Ribose 1,5-bisphosphate phosphokinase PhnN presents a chemically mixed site, with aromatic and aliphatic side chains lying among charged ones. A binder must cover the nonpolar surface without leaving polar groups stranded from water. Here an 82-residue helical minibinder is varied against that site. All structures and changes in binding are computed, not measured.

Target sequence: MRHAIYFAPPSDDRLSQTASRWLGRDAFRDGALAWAESSALDGEQQMTLTAEPRRYGFHGTLKAPFTLAPGRSEAELIAAFDEFAAEIEPFEVPEIALHQIGPFFALVPRAPSAPLQDLAEQAVRRFEPFRAPLSEIDVARRNPETLTQRQRDYLAAWGYPYVFEEFQFHLTLTGPVPDEMRSIMRETLEAAFAPFIGQPLGISTVALFVEPQGGAPFTVHSLLPLGSASTRKIA

Starting binder, the first lead: MVSNDDIWDLYYRIMFLLFLLKSPNLTEEQRKKIRKEIRKLFSELIEKIRQNDNYHDLFQDIIYMLFKNPLFEELMDVFSDD

The predicted pose of the binder on its target:
Amino acid sequence: MRHAIYFAPPSDDRLSQTASRWLGRDAFRDGALAWAESSALDGEQQMTLTAEPRRYGFHGTLKAPFTLAPGRSEAELIAAFDEFAAEIEPFEVPEIALHQIGPFFALVPRAPSAPLQDLAEQAVRRFEPFRAPLSEIDVARRNPETLTQRQRDYLAAWGYPYVFEEFQFHLTLTGPVPDEMRSIMRETLEAAFAPFIGQPLGISTVALFVEPQGGAPFTVHSLLPLGSASTRKIA
Amino acid sequence: MVSNDDIWDLYYRIMFLLFLLKSPNLTEEQRKKIRKEIRKLFSELIEKIRQNDNYHDLFQDIIYMLFKNPLFEELMDVFSDD
Repeated sequence: MRHAIYFAPPSDDRLSQTASRWLGRDAFRDGALAWAESSALDGEQQMTLTAEPRRYGFHGTLKAPFTLAPGRSEAELIAAFDEFAAEIEPFEVPEIALHQIGPFFALVPRAPSAPLQDLAEQAVRRFEPFRAPLSEIDVARRNPETLTQRQRDYLAAWGYPYVFEEFQFHLTLTGPVPDEMRSIMRETLEAAFAPFIGQPLGISTVALFVEPQGGAPFTVHSLLPLGSASTRKIA
Repeated sequence: MVSNDDIWDLYYRIMFLLFLLKSPNLTEEQRKKIRKEIRKLFSELIEKIRQNDNYHDLFQDIIYMLFKNPLFEELMDVFSDD
């Protein structure tokens, strides 16, 4: 069993619903969804080309998946998550864009966002006491020789190489898209996500995700509004 | 078990070709062929990861490698044009 600290929009948010139908899975309910009806892709193409992000659900990583430290309980983690959410004021990323990242497509901030960087760093630091050390096998799977020295140092200290200066917020929409499919995929995503591309993204919630066992899909355990009680009621 | 070496062998082949793209002595046709080969090898790398239950998490890491690996400006550029 692993937990992760992710950004996800509220389950009733239009972006969450659009992205869940796009991925073909609702991580809030751990249920399959019908594919988008207006997709230029057939159902098999969409299933294949979204397989990797579908396993996680629509999300932005703040703290990568981790196993609970010996002597820590899920109840303690949930309590710490509630405190974490209450301590951070909601904010807005001014603009989200659709980007091709190598063979992948994701929604990314148009420009760096200091509050988003701070949110991710606070998640990494706040939940480090709950993280079990990686096994030697888990470390080897990442092949540390391929990492920079800073990434290796972060892998050793934080269990993940892409934290702090190495963090890059993104909301993955596809697995790898073949060269011949990339133009069609871009057109499909621009149409499906048109209401959100070029628009602000509100960061008003944070989510605790659970992988029940290795290889299982992640599901939303808890979604909490950011901020004080009065601020939380706005989300 | 699928060996860690198969995945990383493909990675190092990709990195070698990215290094070759820095050469001022390549013709435009040679550059185009190298770029196409990098895209092909990257697809094979992803497929090897898909076939190995122990490496599902590397999918998330690959997107970071595209952002954060020292050669990745060149790799991003390889995928930026059709």

## Variant 1: D61L

D61L, in binder helix 3, is a large setback for predicted binding. The aspartate forms a salt bridge with target R142, hydrogen-bonds to Y160 and rests against Y162. With leucine, the model finds no reliable bound arrangement. A bulky nonpolar group probably suits this polar spot poorly.

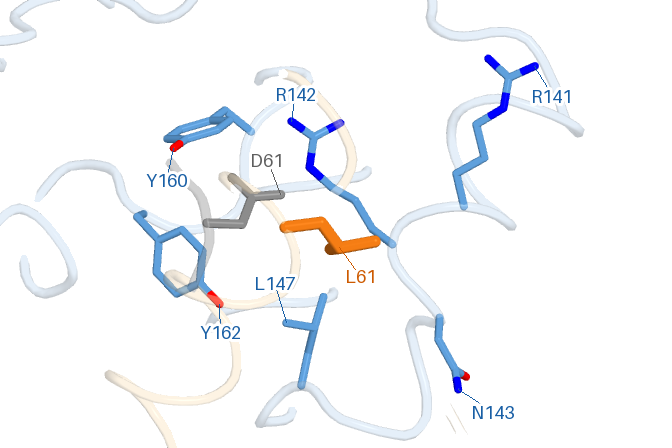
D61L overlaid on the earlier design's pose near target R142, Y160 and Y162, with the old side chain gray, the new one orange and target residues blue. These views use one predicted model apiece and draw its polar contacts as dashes; a bond that most other predictions lack is treated as absent in the text.

## Variant 2: K68V

K68V, in helix 3, leaves the binder about as potent as the current lead in the prediction. Lysine lies against target Y162 and E166, while valine reaches only Y162. The E166 contact appears dispensable, but the substitution is not retained.

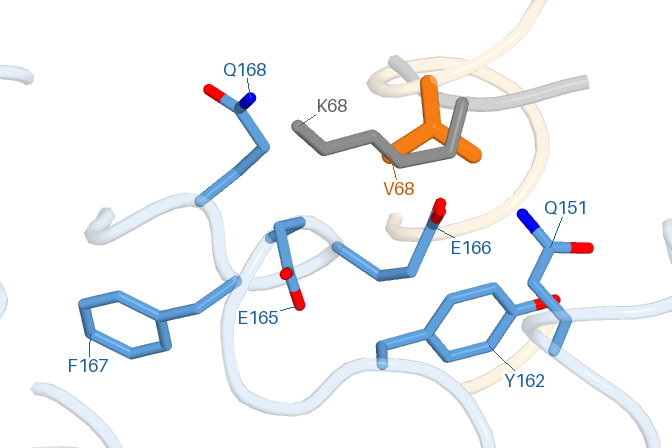
K68V beside target Y162 and E166.

## Variant 3: Y64H

Y64H, also in helix 3, is predicted to make the binder bind better. Like tyrosine, histidine contacts target Y162, F167, Q168 and H170 and hydrogen-bonds to the Q168 backbone. These unchanged contacts do not explain the gain. The smaller ring may let its neighbors settle, since binder Q60 gains a hydrogen bond to target T61 and binder M65 now meets Y162. This variant becomes the current lead.

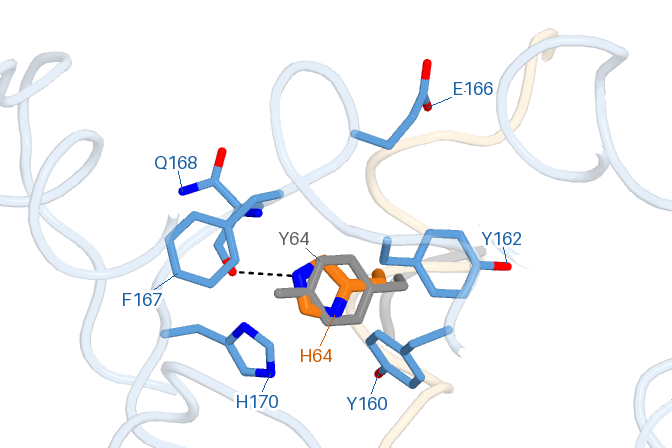
Y64H among target Y162, F167, Q168 and H170.

## Variant 4: W8F, I46T, I62K

With W8F, I46T and I62K, in helices 1, 2 and 3 respectively, modelled binding deteriorates sharply. Tryptophan covers target R142, N143 and T146, whereas phenylalanine touches only E145. At position 46, threonine keeps P176 but loses F104, and lysine at 62 sets a charged side chain against that same F104 ring. Poorer nonpolar coverage is a plausible cause, though no single substitution can be blamed. The lead stands.

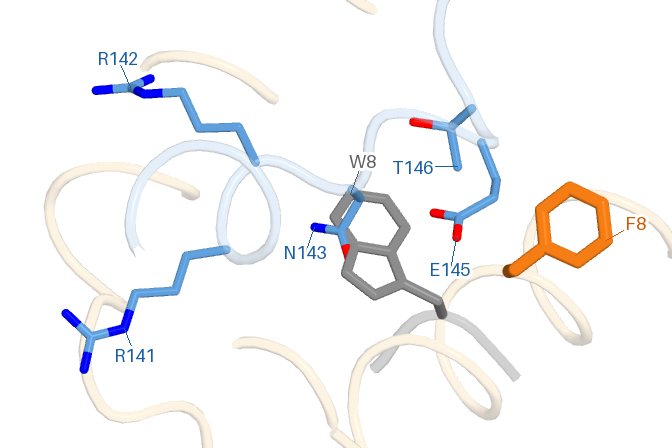
W8F near target R142, N143, E145 and T146.

## Variant 5: F79M

For F79M, in helix 4, the prediction is that binding falls steeply. Phenylalanine lies on target G102 and P103 while its backbone hydrogen-bonds to Q100. Methionine loses these contacts and makes a backbone hydrogen bond to R182 instead. A flat ring probably covers the glycine-proline loop better than a flexible chain does, and F79 stays.

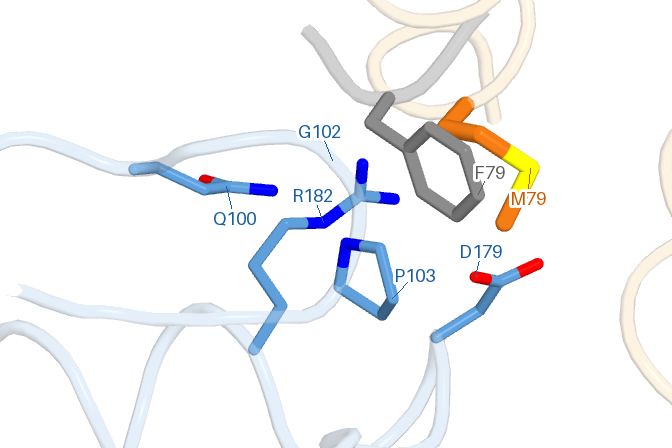
F79M near target Q100, G102, P103 and R182.

## Variant 6: D61S

D61S is best read as neutral for predicted binding. Serine gives up the salt bridge to target R142 and the hydrogen bond to Y160, yet sits against Y160 and Y162. Taken with D61L, this suggests that small size or polarity matters more here than charge. The lead keeps aspartate.

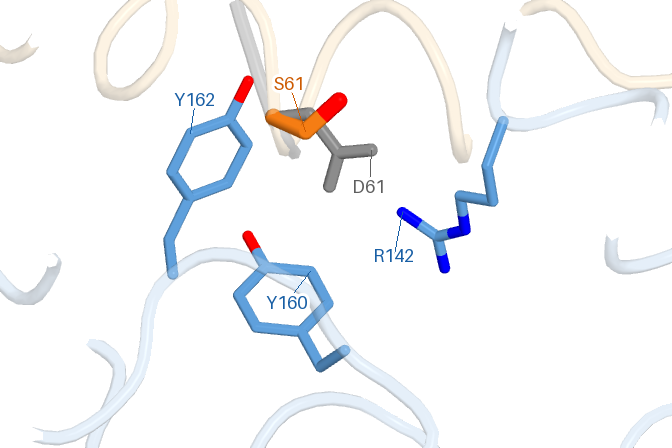
D61S beside target R142, Y160 and Y162.

## Variant 7: F59V

F59V, in helix 3, amounts to a setback in computed binding. Phenylalanine contacts target E52, and valine keeps that contact while adding F104, so the local partners do not explain the loss. The smaller side chain may fill the space less well, and binder M65 and F67 also lose contact with target Y162 and V108, respectively. Valine is not adopted.

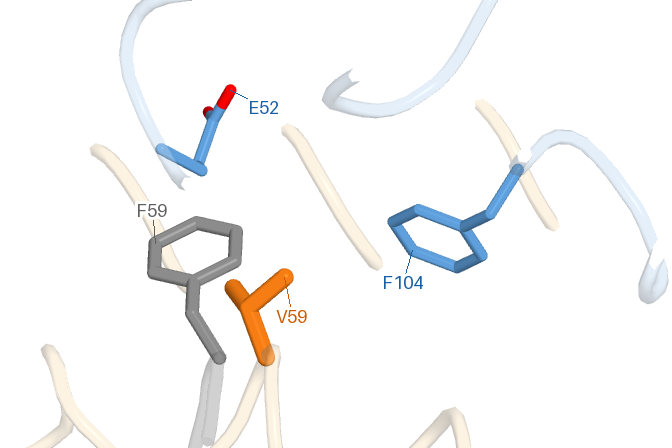
F59V beside target E52 and F104.

## Variant 8: R50E

R50E, in helix 2, is expected to render the binder less potent than the current lead. Arginine forms a salt bridge with target E52, whereas glutamate puts a negative charge beside it. Exchanging attraction for repulsion is the likely cause, and R50 remains.

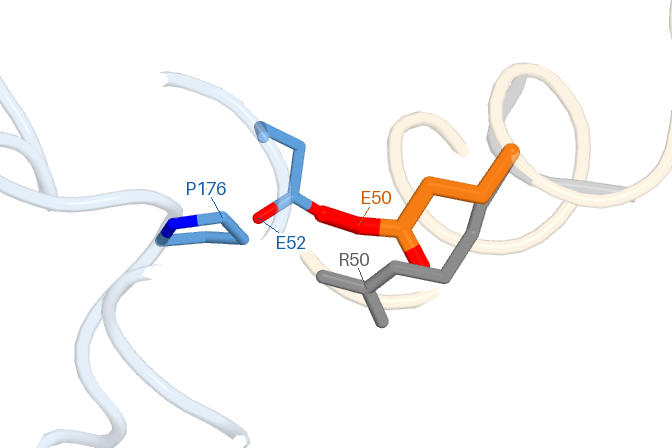
R50E near target E52 and P176.

## Variant 9: F67L

F67L, in helix 3, makes the binder bind worse in the model. Phenylalanine touches target I101, V108 and Q168. Leucine retains I101 and Q168 but exchanges V108 for H170. This largely nonpolar patch seems to prefer a broader, aromatic side chain, and the lead is unchanged.

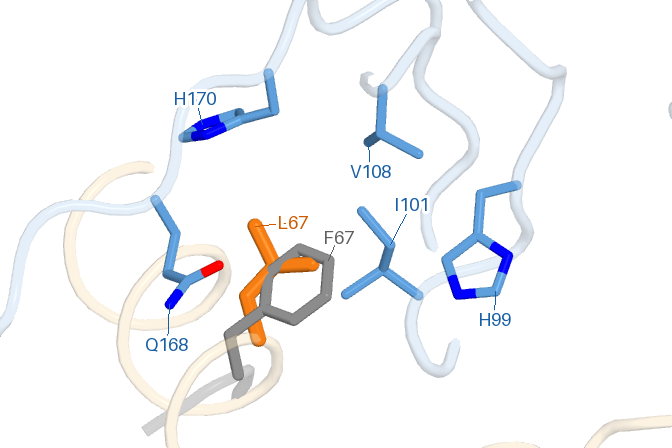
F67L among target I101, V108, Q168 and H170.

## Variant 10: K68E, F72Y, F79M

After K68E in helix 3, together with F72Y and F79M in helix 4, predicted binding deteriorates greatly. In the lead, K68 contacts target Y162 and E166 and hydrogen-bonds to the E165 backbone, F72 only grazes I101, and F79 covers G102 and P103. The variant yields no dependable complex and is dropped. Glutamate may be repelled by E165 and E166, but F79M is very damaging alone, so the effects of the other two are unresolved.

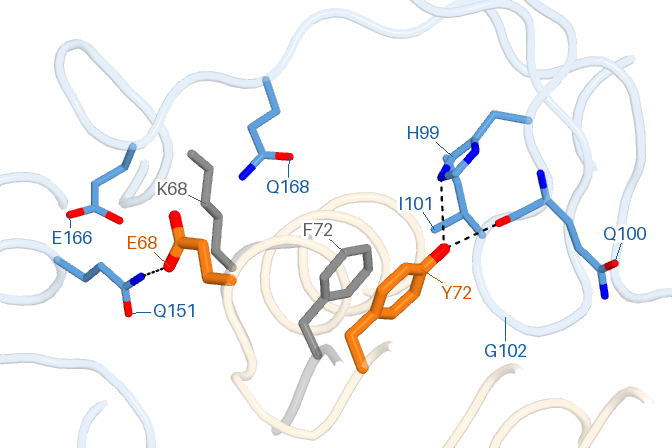
K68E and F72Y near target I101, E166 and Q168.

## Variant 11: D61I

The result for D61I is a large drop in expected binding. Aspartate's links to target R142 and Y160 give way to a complex that cannot be placed with confidence, and the variant is set aside. Serine forgoes the same bonds at no evident cost, so the penalty for isoleucine and leucine more likely comes from their nonpolar bulk.

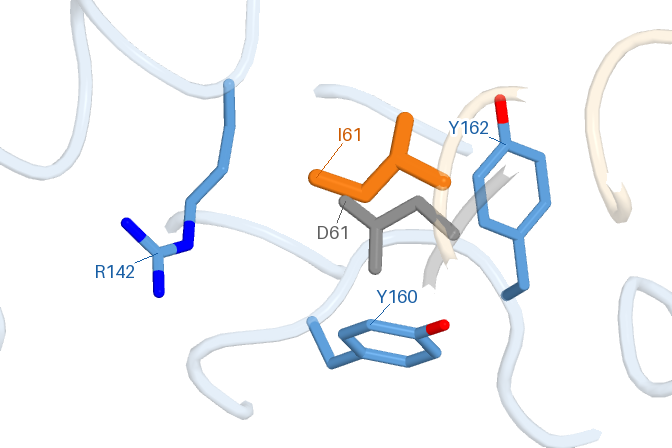
D61I near target R142, Y160 and Y162.

## Variant 12: Q60W

Q60W, in helix 3, represents a major downgrade to modelled binding. Glutamine rests on target Y56 and hydrogen-bonds to T61. Tryptophan loses the T61 bond but contacts P53, Y56 and T172 and hydrogen-bonds to Y56. The wider reach evidently does not help. The large ring may displace its surroundings, as binder W8 and Y55 lose target R142 and R141, respectively. Q60 is kept.

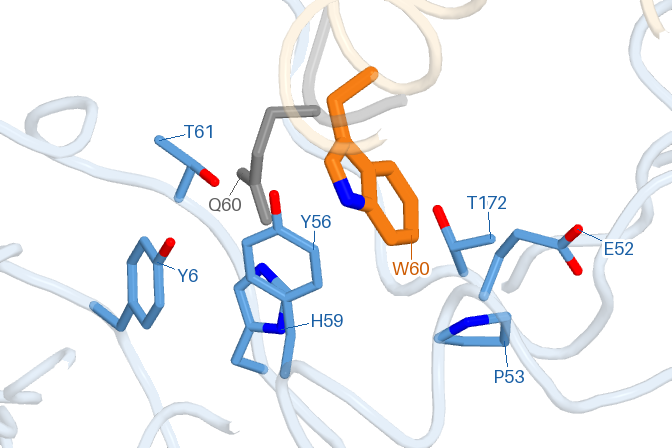
Q60W among target P53, Y56, T61 and T172.

## Variant 13: L66A

L66A, in helix 3, is a severe setback by prediction. Leucine sits against target I101 and F104, and with alanine no credible binding mode emerges. A methyl group is probably too short to cover this hydrophobic pair, so the lead retains leucine.

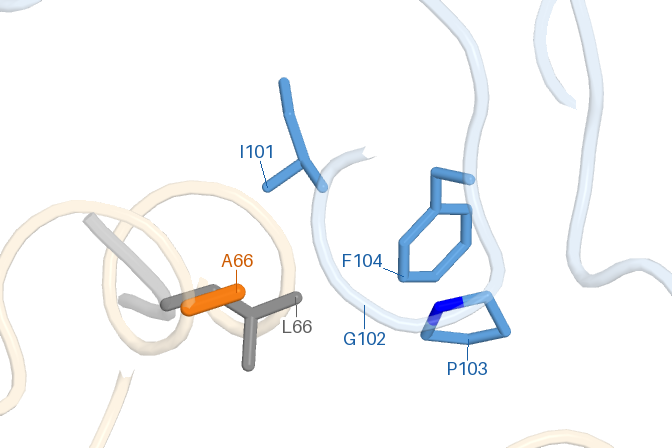
L66A beside target I101 and F104.

## Variant 14: F59K

F59K is predicted to leave the binder far less potent than the current lead. Phenylalanine lies against target E52, and although lysine could in principle pair with that acid, its placement on the target is uncertain. Together with F59V, this suggests a need for a large nonpolar side chain, with a partly buried charge costing more than reduced size. F59 stays.

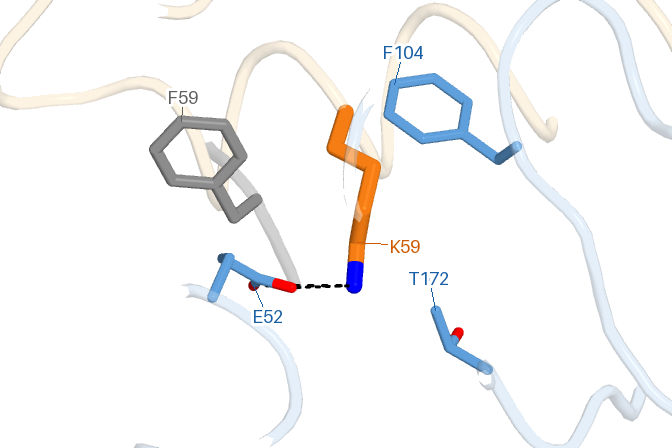
F59K near target E52, F104 and T172.

## Variant 15: R39K

R39K, in helix 2, makes no appreciable difference to computed binding. Both side chains form a salt bridge with target D179 and lie near the like charge of R182. Either cation appears to serve, and the lead keeps arginine.

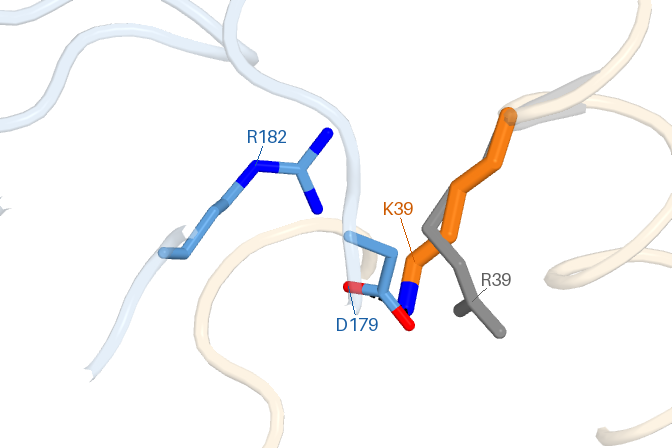
R39K beside target D179 and R182.

## Variant 16: F67W

With F67W, predicted binding improves. Tryptophan preserves the contacts with target I101, V108 and Q168 and extends to H99. The order of leucine, phenylalanine and tryptophan suggests that this patch rewards increasing ring surface. The variant, which also carries Y64H, becomes the current lead.

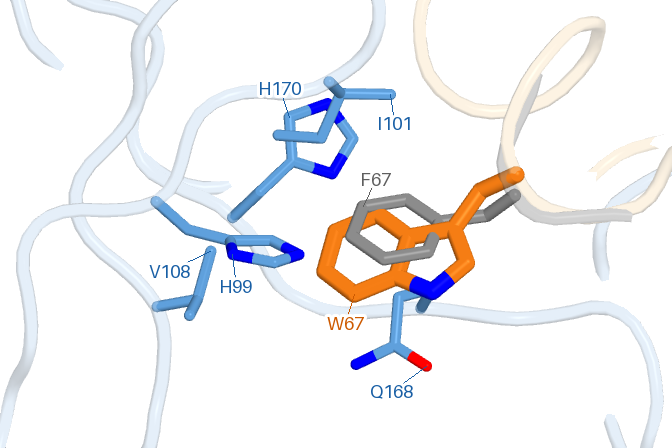
F67W among target H99, I101, V108 and Q168.

## Variant 17: N54D, K68R, M76Q

For N54D in the loop before helix 3, K68R in helix 3 and M76Q in helix 4, the prediction is that binding improves. Aspartate adds a salt bridge to the existing contact with target R141. Arginine keeps lysine's contacts with Y162, E166 and Q151 and adds a hydrogen bond to Q168. Glutamine trades methionine's contact with I101 for hydrogen bonds to the Q100 and G102 backbone, while binder F72 now rests on I101. Each new polar pairing could contribute, but none is tested alone. All three are carried forward.

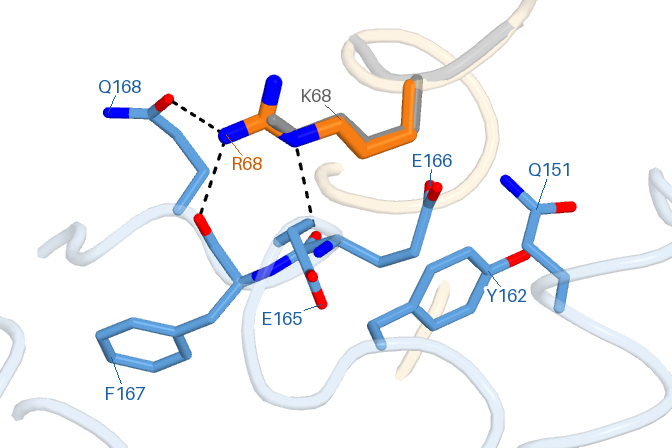
K68R near target Q151, Y162, E166 and Q168.

## Final design

The best design is variant 17, which combines N54D, Y64H, F67W, K68R and M76Q. It is predicted to bind far better than the starting binder, and its interface is modelled with confidence.

Final sequence: MVSNDDIWDLYYRIMFLLFLLKSPNLTEEQRKKIRKEIRKLFSELIEKIRQNDDYHDLFQDIIHMLWRNPLFEELQDVFSDD

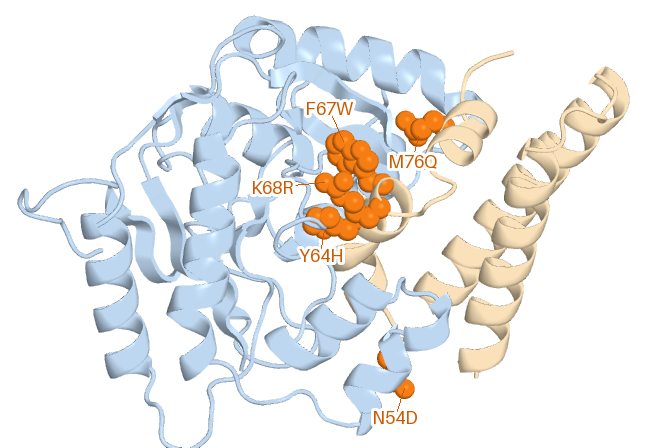
The final complex, with the target pale blue, the binder pale orange and side chains that differ from the start shown as orange spheres.

## What the predictions favor

Helix 3 carries most of the interface. The predictions favor hydrophobic coverage of target I101 and F104, with leucine at binder position 66 supported by I62 and I63, and a broad tryptophan ring at 67 reaching H99 and V108. Phenylalanine is preferred at 59, and at 79 over the target's G102 and P103. Histidine outperforms tyrosine at 64.

Around this core, the predictions favor a small polar residue at binder position 61, glutamine at 60, and cations at 50 and 39 facing target E52 and D179. D54, R68 and Q76 are supported only as a set, and the case for keeping W8, I46 and I62 likewise rests on a combined variant. Choices to avoid are nonpolar bulk at 61, tryptophan at 60, an acid at 50, lysine at 59, and smaller or nonaromatic replacements at 59, 66, 67 and 79.